Interface mutations in an antibody Fv designed against a PH domain-containing protein

A phenylalanine, following a pair of alanines on a short helix, is the landmark of the site examined here. The target is a PH domain-containing protein, possibly just one domain of it, and the binder is an antibody Fv with a heavy chain (HC) and a light chain (LC). Nothing is measured: the structures are modelled, and every effect on binding is judged computationally from the predicted interface.

Target sequence: MTEQDREKWMARFQVRLAMQPGVDRTVVLRAVKDVAGHCAVTGEHPRAAFGDPDAYAVRAAARLVPADRAARAERHGKVRDAIDSVRKKAGDLSGL

Starting design: VH: QVQLVQSGAEVKKPGASVKVSCKASGYTFLSFAIHWVRQAPGQGLEWMGNILPRLNVQNYAEKFKNRVTMTRDTSISTAYMELSRLRSDDTAVYYCARNKSGIGFAYWGQGTLVTVSS VL: DIVMTQSPLSLPVTPGEPASISCRSSQNLLDDDGNSSLEWYLQKPGQSPQLLIYKVSNRFSGVPDRFSGSGSGTDFTLKISRVEAEDVGVYYCFQSLDIPLTFGQGTKVEIK

Co-folded model of the target and the binder:
Amino acid sequence: MTEQDREKWMARFQVRLAMQPGVDRTVVLRAVKDVAGHCAVTGEHPRAAFGDPDAYAVRAAARLVPADRAARAERHGKVRDAIDSVRKKAGDLSGL
Amino acid sequence: QVQLVQSGAEVKKPGASVKVSCKASGYTFLSFAIHWVRQAPGQGLEWMGNILPRLNVQNYAEKFKNRVTMTRDTSISTAYMELSRLRSDDTAVYYCARNKSGIGFAYWGQGTLVTVSS
Amino acid sequence: DIVMTQSPLSLPVTPGEPASISCRSSQNLLDDDGNSSLEWYLQKPGQSPQLLIYKVSNRFSGVPDRFSGSGSGTDFTLKISRVEAEDVGVYYCFQSLDIPLTFGQGTKVEIK
């Protein structure tokens, strides 16, 4: 495994990950950060730490897509709750 | 000082499961993988798999893929290896080990003897 | 899988004499940094394995300089310039390049 093989591993991983259902740019960037961060701390080759890039792309998507979807839903719920609270407060004042 | 302290010896019957623990101290548990290596009596070392604690990612050697589960509890800095459907040839000492950045397995647990007998 | 093959599997030695252990990998271990992910471990009787050599030729901290590693590509050697009684045990080469990570069969070094 060479330094170019590390880059080839990462490039192939990103392409295969982007092909998985539900994967967007946010998921890809998070996955790259996770791999690069682990390898930087440990000095491990990405293939030694994560295995085959195609297989890991499937596993990473399975983990990260639901987590990203849940985080988005939580943010939207908080925004909707905040909007509803403002509308209720405004309605209460107008009945004055 | 990095330390990996494993749970005590186990005696199991064929068909049972065993769960070995590896408690880590002296470093940031989330930052390094924990690897599991076993050694049957009079035999060589055999890598079983690893777990990356921050990401909760596992890689298993194909031989064990359908019977091994590696987990961790980050609140107590502990990794676990569970091997199911035990056979007599699973009798071995099971080690946990951690890589030292850019170097190799500088840190090993003391080993856990698992004996599988009818 | 990268197969690691050691020779010999048993190595009786006389104290004070040199010892040499060969390890061959089924695939080239050289990376594009010019490093090979090849390590040597010693397991003394009744103990956990201990790291001796990493990246072919680098001695781990505390390892005596009578231990040296060499080689490249697929062929690697561990040498002990003068065997001492404390050097008995089983020596393993190991590749950390690709999953599954794999050890050689081990070479048992013992005093004859």

Numbering is sequential along each chain, and binder residues are labelled HC or LC. In the starting design, which is the first running best, CDR-H2 covers target Phe50, CDR-H3 meets target Val41 and Thr42, and CDR-L3 rests on target Arg47 and Ala48.

(1) HC Leu52Val shortens a CDR-H2 side chain that packs against target His38 and Phe50. The mutant is predicted to bind about as strongly as the running best and is not kept. Valine reaches both rings, so the smaller aliphatic group apparently suffices. Elsewhere, HC Asn50 gains a hydrogen bond to the target Ala49 backbone and LC Asp32 engages target Arg6, without net benefit.

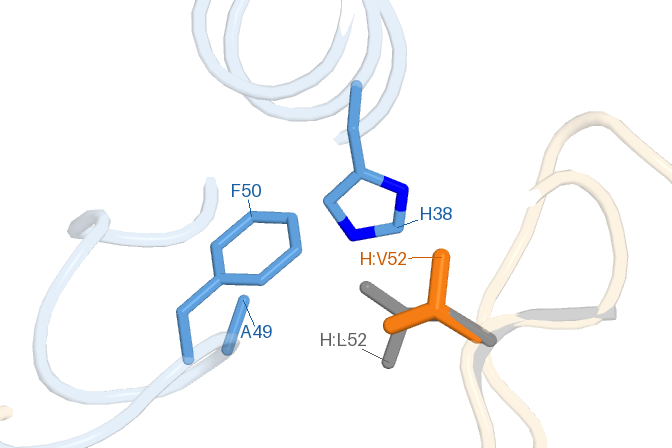
HC Leu52Val beside target His38, Ala49 and Phe50, with the old side chain in gray, the new one in orange and target residues in blue. Only one of the repeated predictions is pictured each time, with dashes for its possible hydrogen bonds; the text goes by what most predictions agree on, which may be fewer bonds.

(2) LC Leu101Ile alters a CDR-L3 residue that only grazes target Ala48. With this mutation, the binder's hold is expected to loosen, and leucine stays. Isoleucine makes no stable target contact; HC Ser101 stops packing on target Thr42, while LC Asp32 settles against target Arg6. Branching nearer the backbone may disturb the neighbouring loops, but the contacts offer no clear explanation.

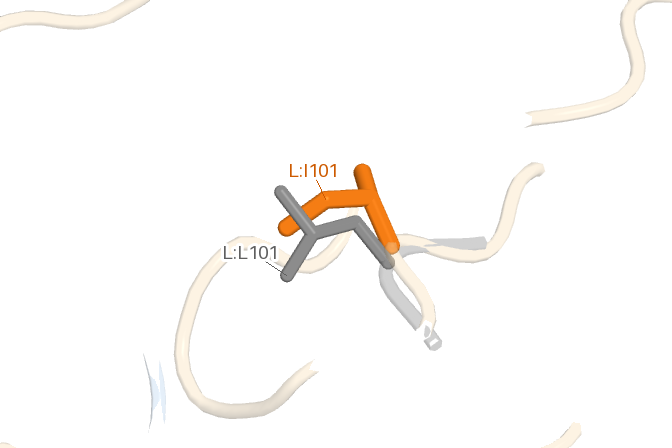
LC Leu101Ile, with the old binder overlaid on the new pose and no target residue near enough to draw.

(3) HC Asn50Leu replaces a CDR-H2 amide that has no consistent target contact in the running best. Predicted binding falls sharply, and the mutation is dropped. The mutant cannot be placed reliably on the target. Asparagine can reach the target Ala49 backbone, as mutant 1 shows, so a nonpolar side chain probably suits this spot poorly.

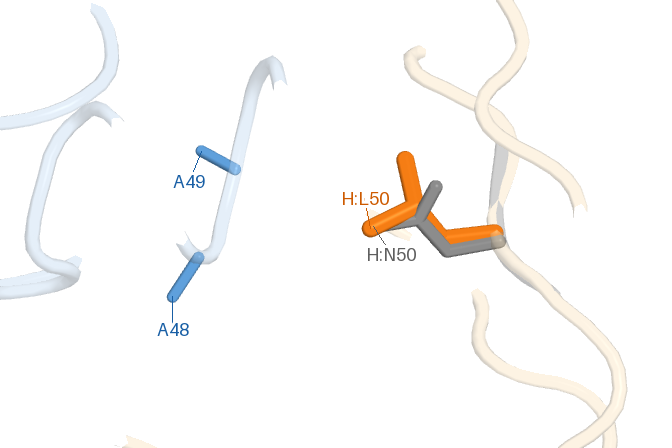
HC Asn50Leu overlaid on the earlier design's pose, near target Ala48 and Ala49.

(4) HC Leu52Phe puts an aromatic ring in place of the leucine lying against target His38 and Phe50. It severely hurts predicted binding and is set aside. No dependable binding geometry emerges. Since valine is tolerated, the likely problem is size: the space beside the two target rings seems too tight for a third.

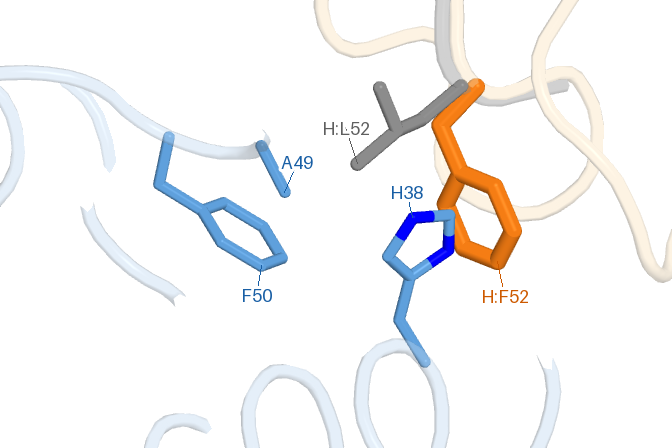
HC Leu52Phe overlaid on the earlier design's pose, with target His38, Ala49 and Phe50.

(5) HC Asn59Arg changes a CDR-H2 residue that hydrogen bonds to target Arg59 and the target Ala49 backbone. Computed affinity is greatly diminished versus the running best, so asparagine remains. The arrangement of the complex becomes uncertain. Arginine is probably too long to reproduce the amide's bridge, and it would bring positive charge next to target Arg59.

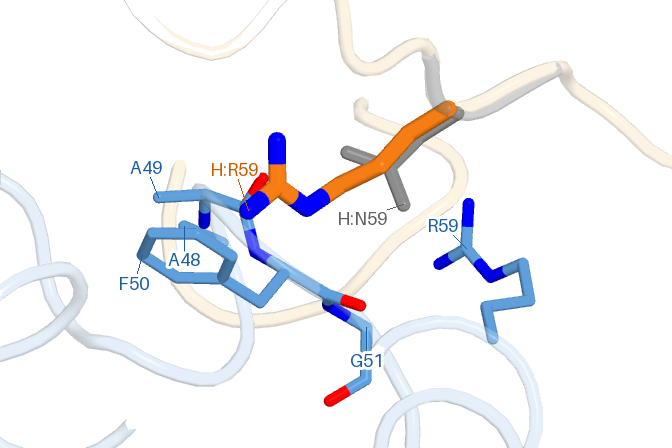
HC Asn59Arg overlaid on the earlier design's pose, with target Ala48, Ala49, Phe50, Gly51 and Arg59.

(6) LC Asp31Gln exchanges a CDR-L1 residue that brushes target Met1 and Thr2. The mutant is the stronger predicted binder and becomes the running best. Glutamine lightly touches target His45 instead. So faint a contact hardly explains the gain, although removing one charge from a run of three aspartates may help the loop settle.

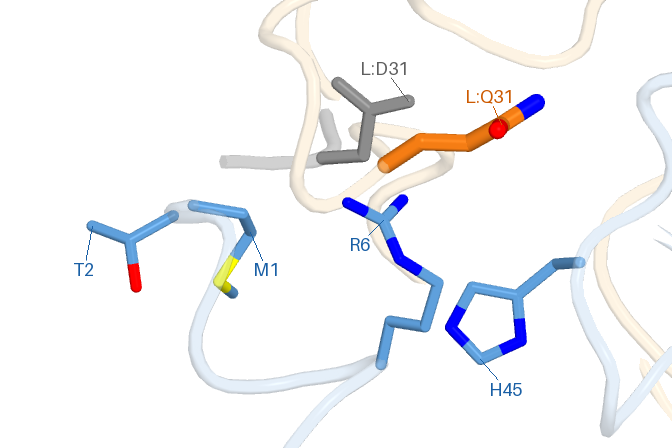
LC Asp31Gln with target Met1, Thr2, Arg6 and His45.

(7) LC Ser37Trp enlarges a CDR-L1 residue with no regular target contact. With tryptophan present, the modelled hold stays about the same, and the running best stands. The indole packs against target Glu44 and His45, while LC Leu97 gains packing on target His45 and a backbone hydrogen bond with target Ala48. There is evidently room here, but covering a polar loop may cost as much as it returns.

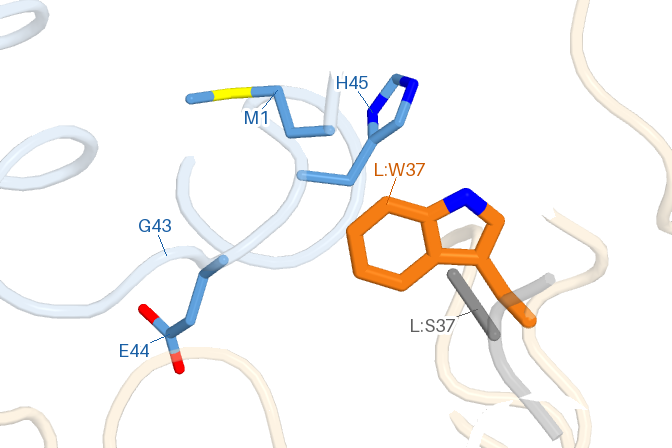
LC Ser37Trp with target Met1, Gly43, Glu44 and His45.

(8) LC Ile99Tyr replaces the CDR-L3 side chain resting on target Ala48. Predicted binding is far below that of the running best, and the mutant is discarded. No trustworthy pose is found. A rigid ring may be too bulky to sit this close to the target helix.

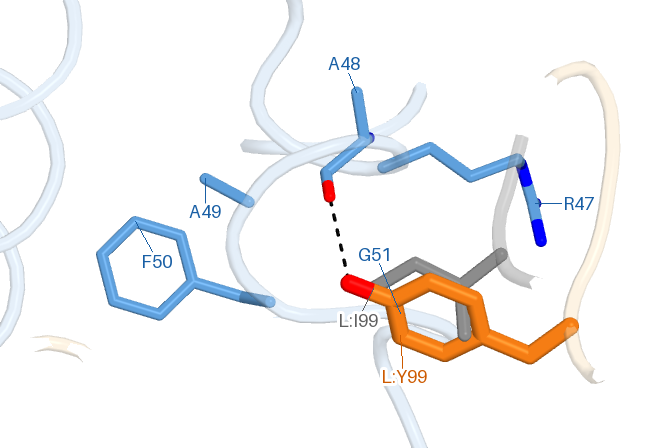
LC Ile99Tyr with target Arg47, Ala48, Ala49, Phe50 and Gly51.

(9) LC Asp32Glu lengthens a CDR-L1 residue that, in the running best, packs on target Asp5 and binds target Arg6 through a salt bridge and a hydrogen bond to its backbone. The mutation hurts computed binding and is not retained. Glutamate pairs with target Lys8 instead, and its charge lies close to that of target Asp5. A new salt bridge between LC Asp98 and target Arg47 does not compensate. The shorter acid appears to fit target Arg6 while avoiding this repulsion.

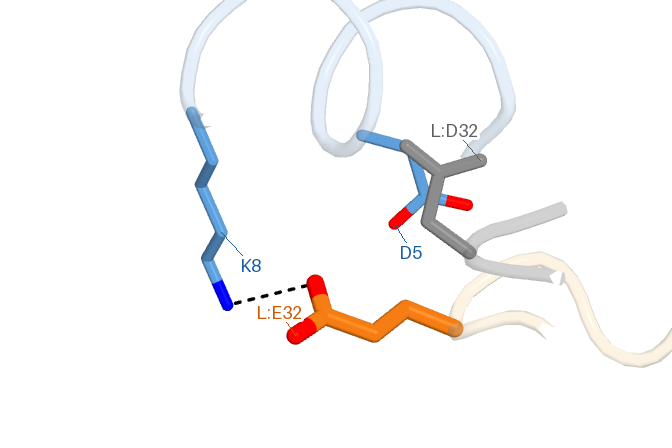
LC Asp32Glu near target Asp5 and Lys8, with the old binder overlaid on the new pose.

(10) LC Leu97Arg adds charge at a CDR-L3 position in marginal contact with target Arg47 and Ala48. Predicted affinity is much diminished, so leucine is kept. Arginine still only skims those residues, but the binder shifts and HC Ser101 loses its packing on target Thr42. Repulsion from target Arg47 is a plausible cause.

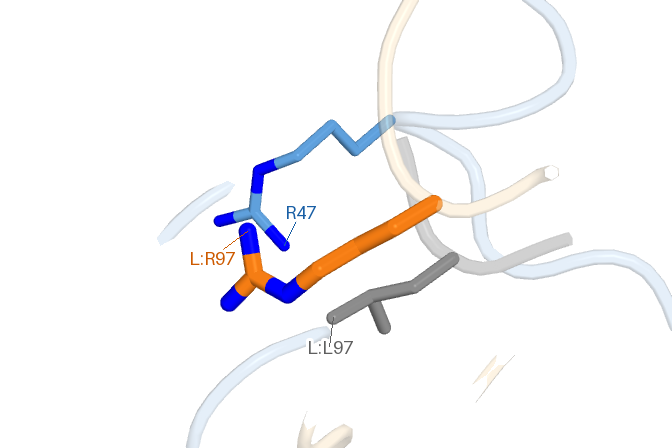
LC Leu97Arg beside target Arg47.

(11) HC Asn99Phe replaces the CDR-H3 amide that hydrogen bonds to the target Thr42 backbone. The mutant is the weaker binder in the prediction and goes no further. Phenylalanine packs against target Glu44, and LC Asp98 again pairs with target Arg47. A ring beside a carboxylate is probably a poor exchange for a backbone hydrogen bond.

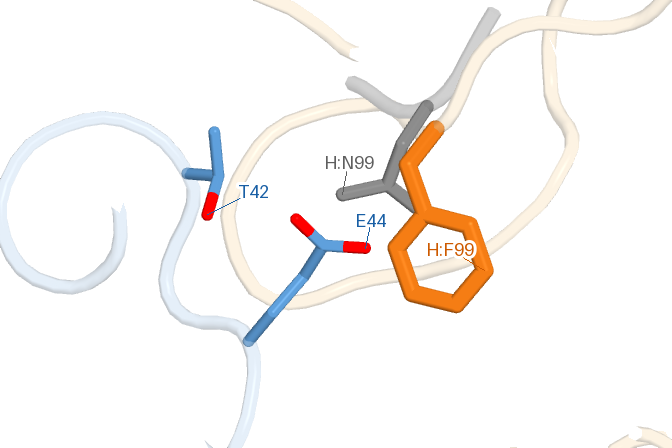
HC Asn99Phe with target Thr42 and Glu44.

(12) LC Leu30Tyr changes a CDR-L1 residue that makes no lasting contact with the target. The binder's hold is expected to remain much as it is, and the mutation is not adopted. Tyrosine packs on target Met1, but a chain terminus is often mobile and may offer little anchorage.

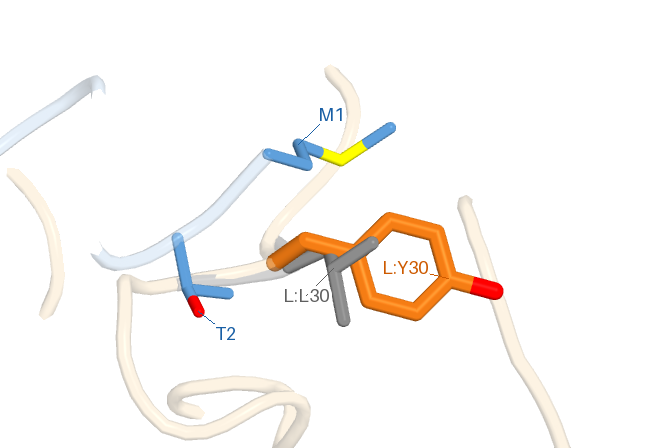
LC Leu30Tyr with target Met1 and Thr2.

(13) HC Ala33Gln extends a small CDR-H1 residue at the edge of contact with target His38. Modelled binding drops steeply against the running best, and alanine stays. The mutant has no well-defined placement on the target. Alanine probably leaves clearance that the surrounding loops need to approach closely.

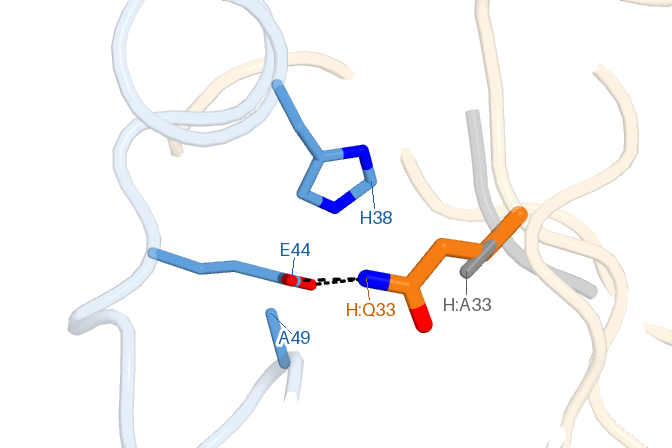
HC Ala33Gln overlaid on the earlier design's pose, with target His38, Glu44 and Ala49.

(14) LC Ile99Gln puts an amide at the CDR-L3 position that packs on target Ala48. It helps predicted binding, and the mutant becomes the running best. Glutamine keeps that packing, extends it to target Gly51 and hydrogen bonds to the target Ala48 backbone; HC Asn50 also bonds to the target Ala49 backbone. Unlike tyrosine, a slender, flexible side chain seems able both to fit and to satisfy the exposed main chain.

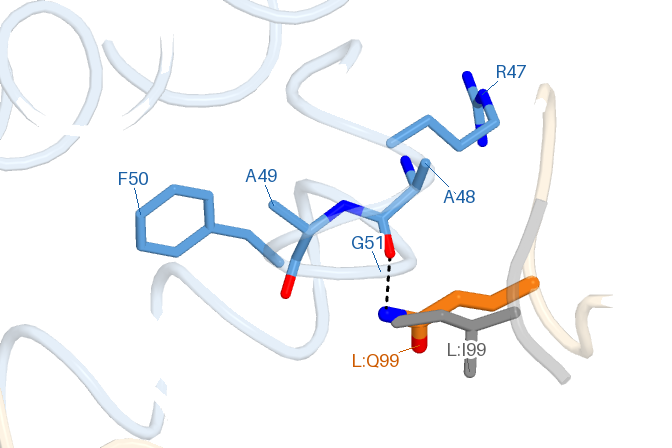
LC Ile99Gln with target Arg47, Ala48, Ala49, Phe50 and Gly51.

(15) HC Ser101Ile replaces a CDR-H3 serine that hydrogen bonds to the target Val41 backbone and packs on target Thr42. Computed affinity is heavily reduced, and the running best is unchanged. Isoleucine keeps the packing but loses the hydrogen bond. HC Gly102 also loses its backbone bond to target Thr42, and HC Phe32 leaves target Val41, suggesting that the branched side chain pries the loops from the helix end.

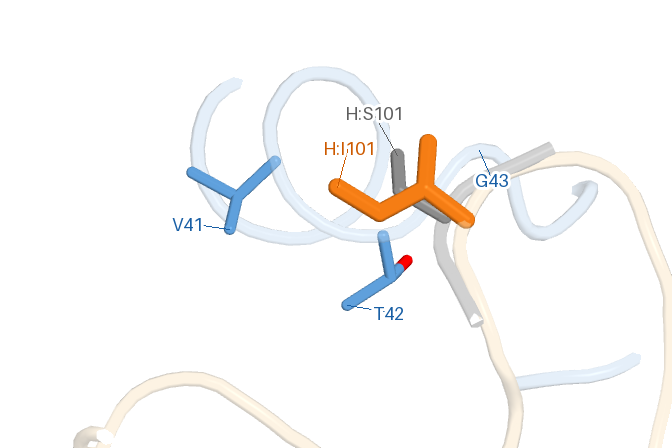
HC Ser101Ile with target Val41, Thr42 and Gly43.

(16) LC Asp33Glu lengthens a CDR-L1 acid that has no persistent target contact. The mutant is predicted to bind more strongly and becomes the running best. Glutamate forms a salt bridge with target Arg6, and its backbone hydrogen bonds to target Gln4. LC Gln31 now packs on and hydrogen bonds to target His45, and LC Asp32 packs on target Gln4, although HC Ser101 no longer packs on target Thr42. The extra methylene probably brings the charge within reach of the arginine.

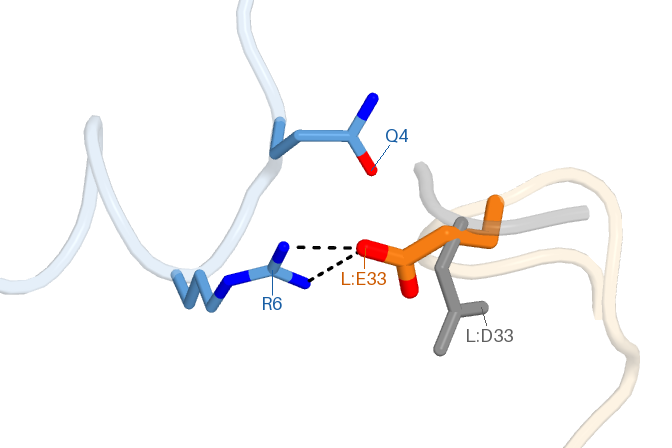
LC Asp33Glu with target Gln4 and Arg6.

The best design overall carries LC Asp31Gln + Asp33Glu + Ile99Gln, with the heavy chain unchanged. Its predicted binding is far better than that of the starting design, and its interface is modelled with confidence.

Final design: VH: QVQLVQSGAEVKKPGASVKVSCKASGYTFLSFAIHWVRQAPGQGLEWMGNILPRLNVQNYAEKFKNRVTMTRDTSISTAYMELSRLRSDDTAVYYCARNKSGIGFAYWGQGTLVTVSS VL: DIVMTQSPLSLPVTPGEPASISCRSSQNLLQDEGNSSLEWYLQKPGQSPQLLIYKVSNRFSGVPDRFSGSGSGTDFTLKISRVEAEDVGVYYCFQSLDQPLTFGQGTKVEIK

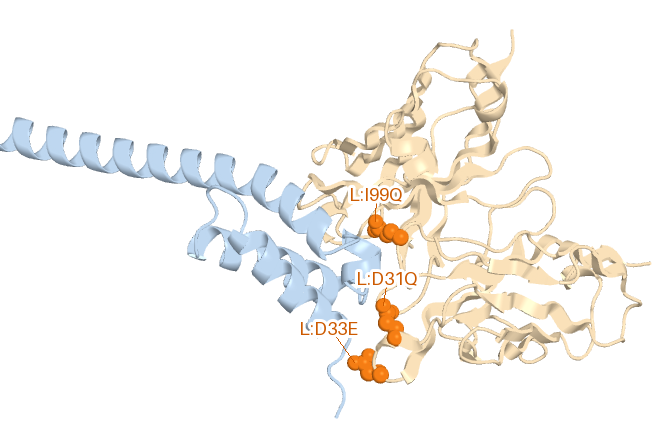
The final complex, with the target in pale blue, the binder in pale orange and the side chains that differ from the start as orange spheres.

The predictions favor compact polar side chains against the target's exposed backbone. HC Asn99 and Ser101, together with the HC Gly102 main chain, bond to target Val41 and Thr42. HC Asn50, HC Asn59 and LC Gln99 bond to target Ala48 and Ala49, with HC Asn59 also reaching target Arg59. Target His38 and Phe50 suit a modest aliphatic residue, leucine or valine, at HC 52, with alanine nearby at HC 33. Target Arg6 is best served by acids of particular lengths, aspartate at LC 32 and glutamate at LC 33, while a neutral glutamine at LC 31 meets target His45.

The predictions disfavor rings at HC 52 and LC 99, added bulk at HC 33, nonpolar replacements at HC 50, 99 and 101, and arginine near target Arg47 or Arg59. Leucine is preferred to isoleucine at LC 101. Aromatic packing added at LC 30 or LC 37 is tolerated but brings no computed gain.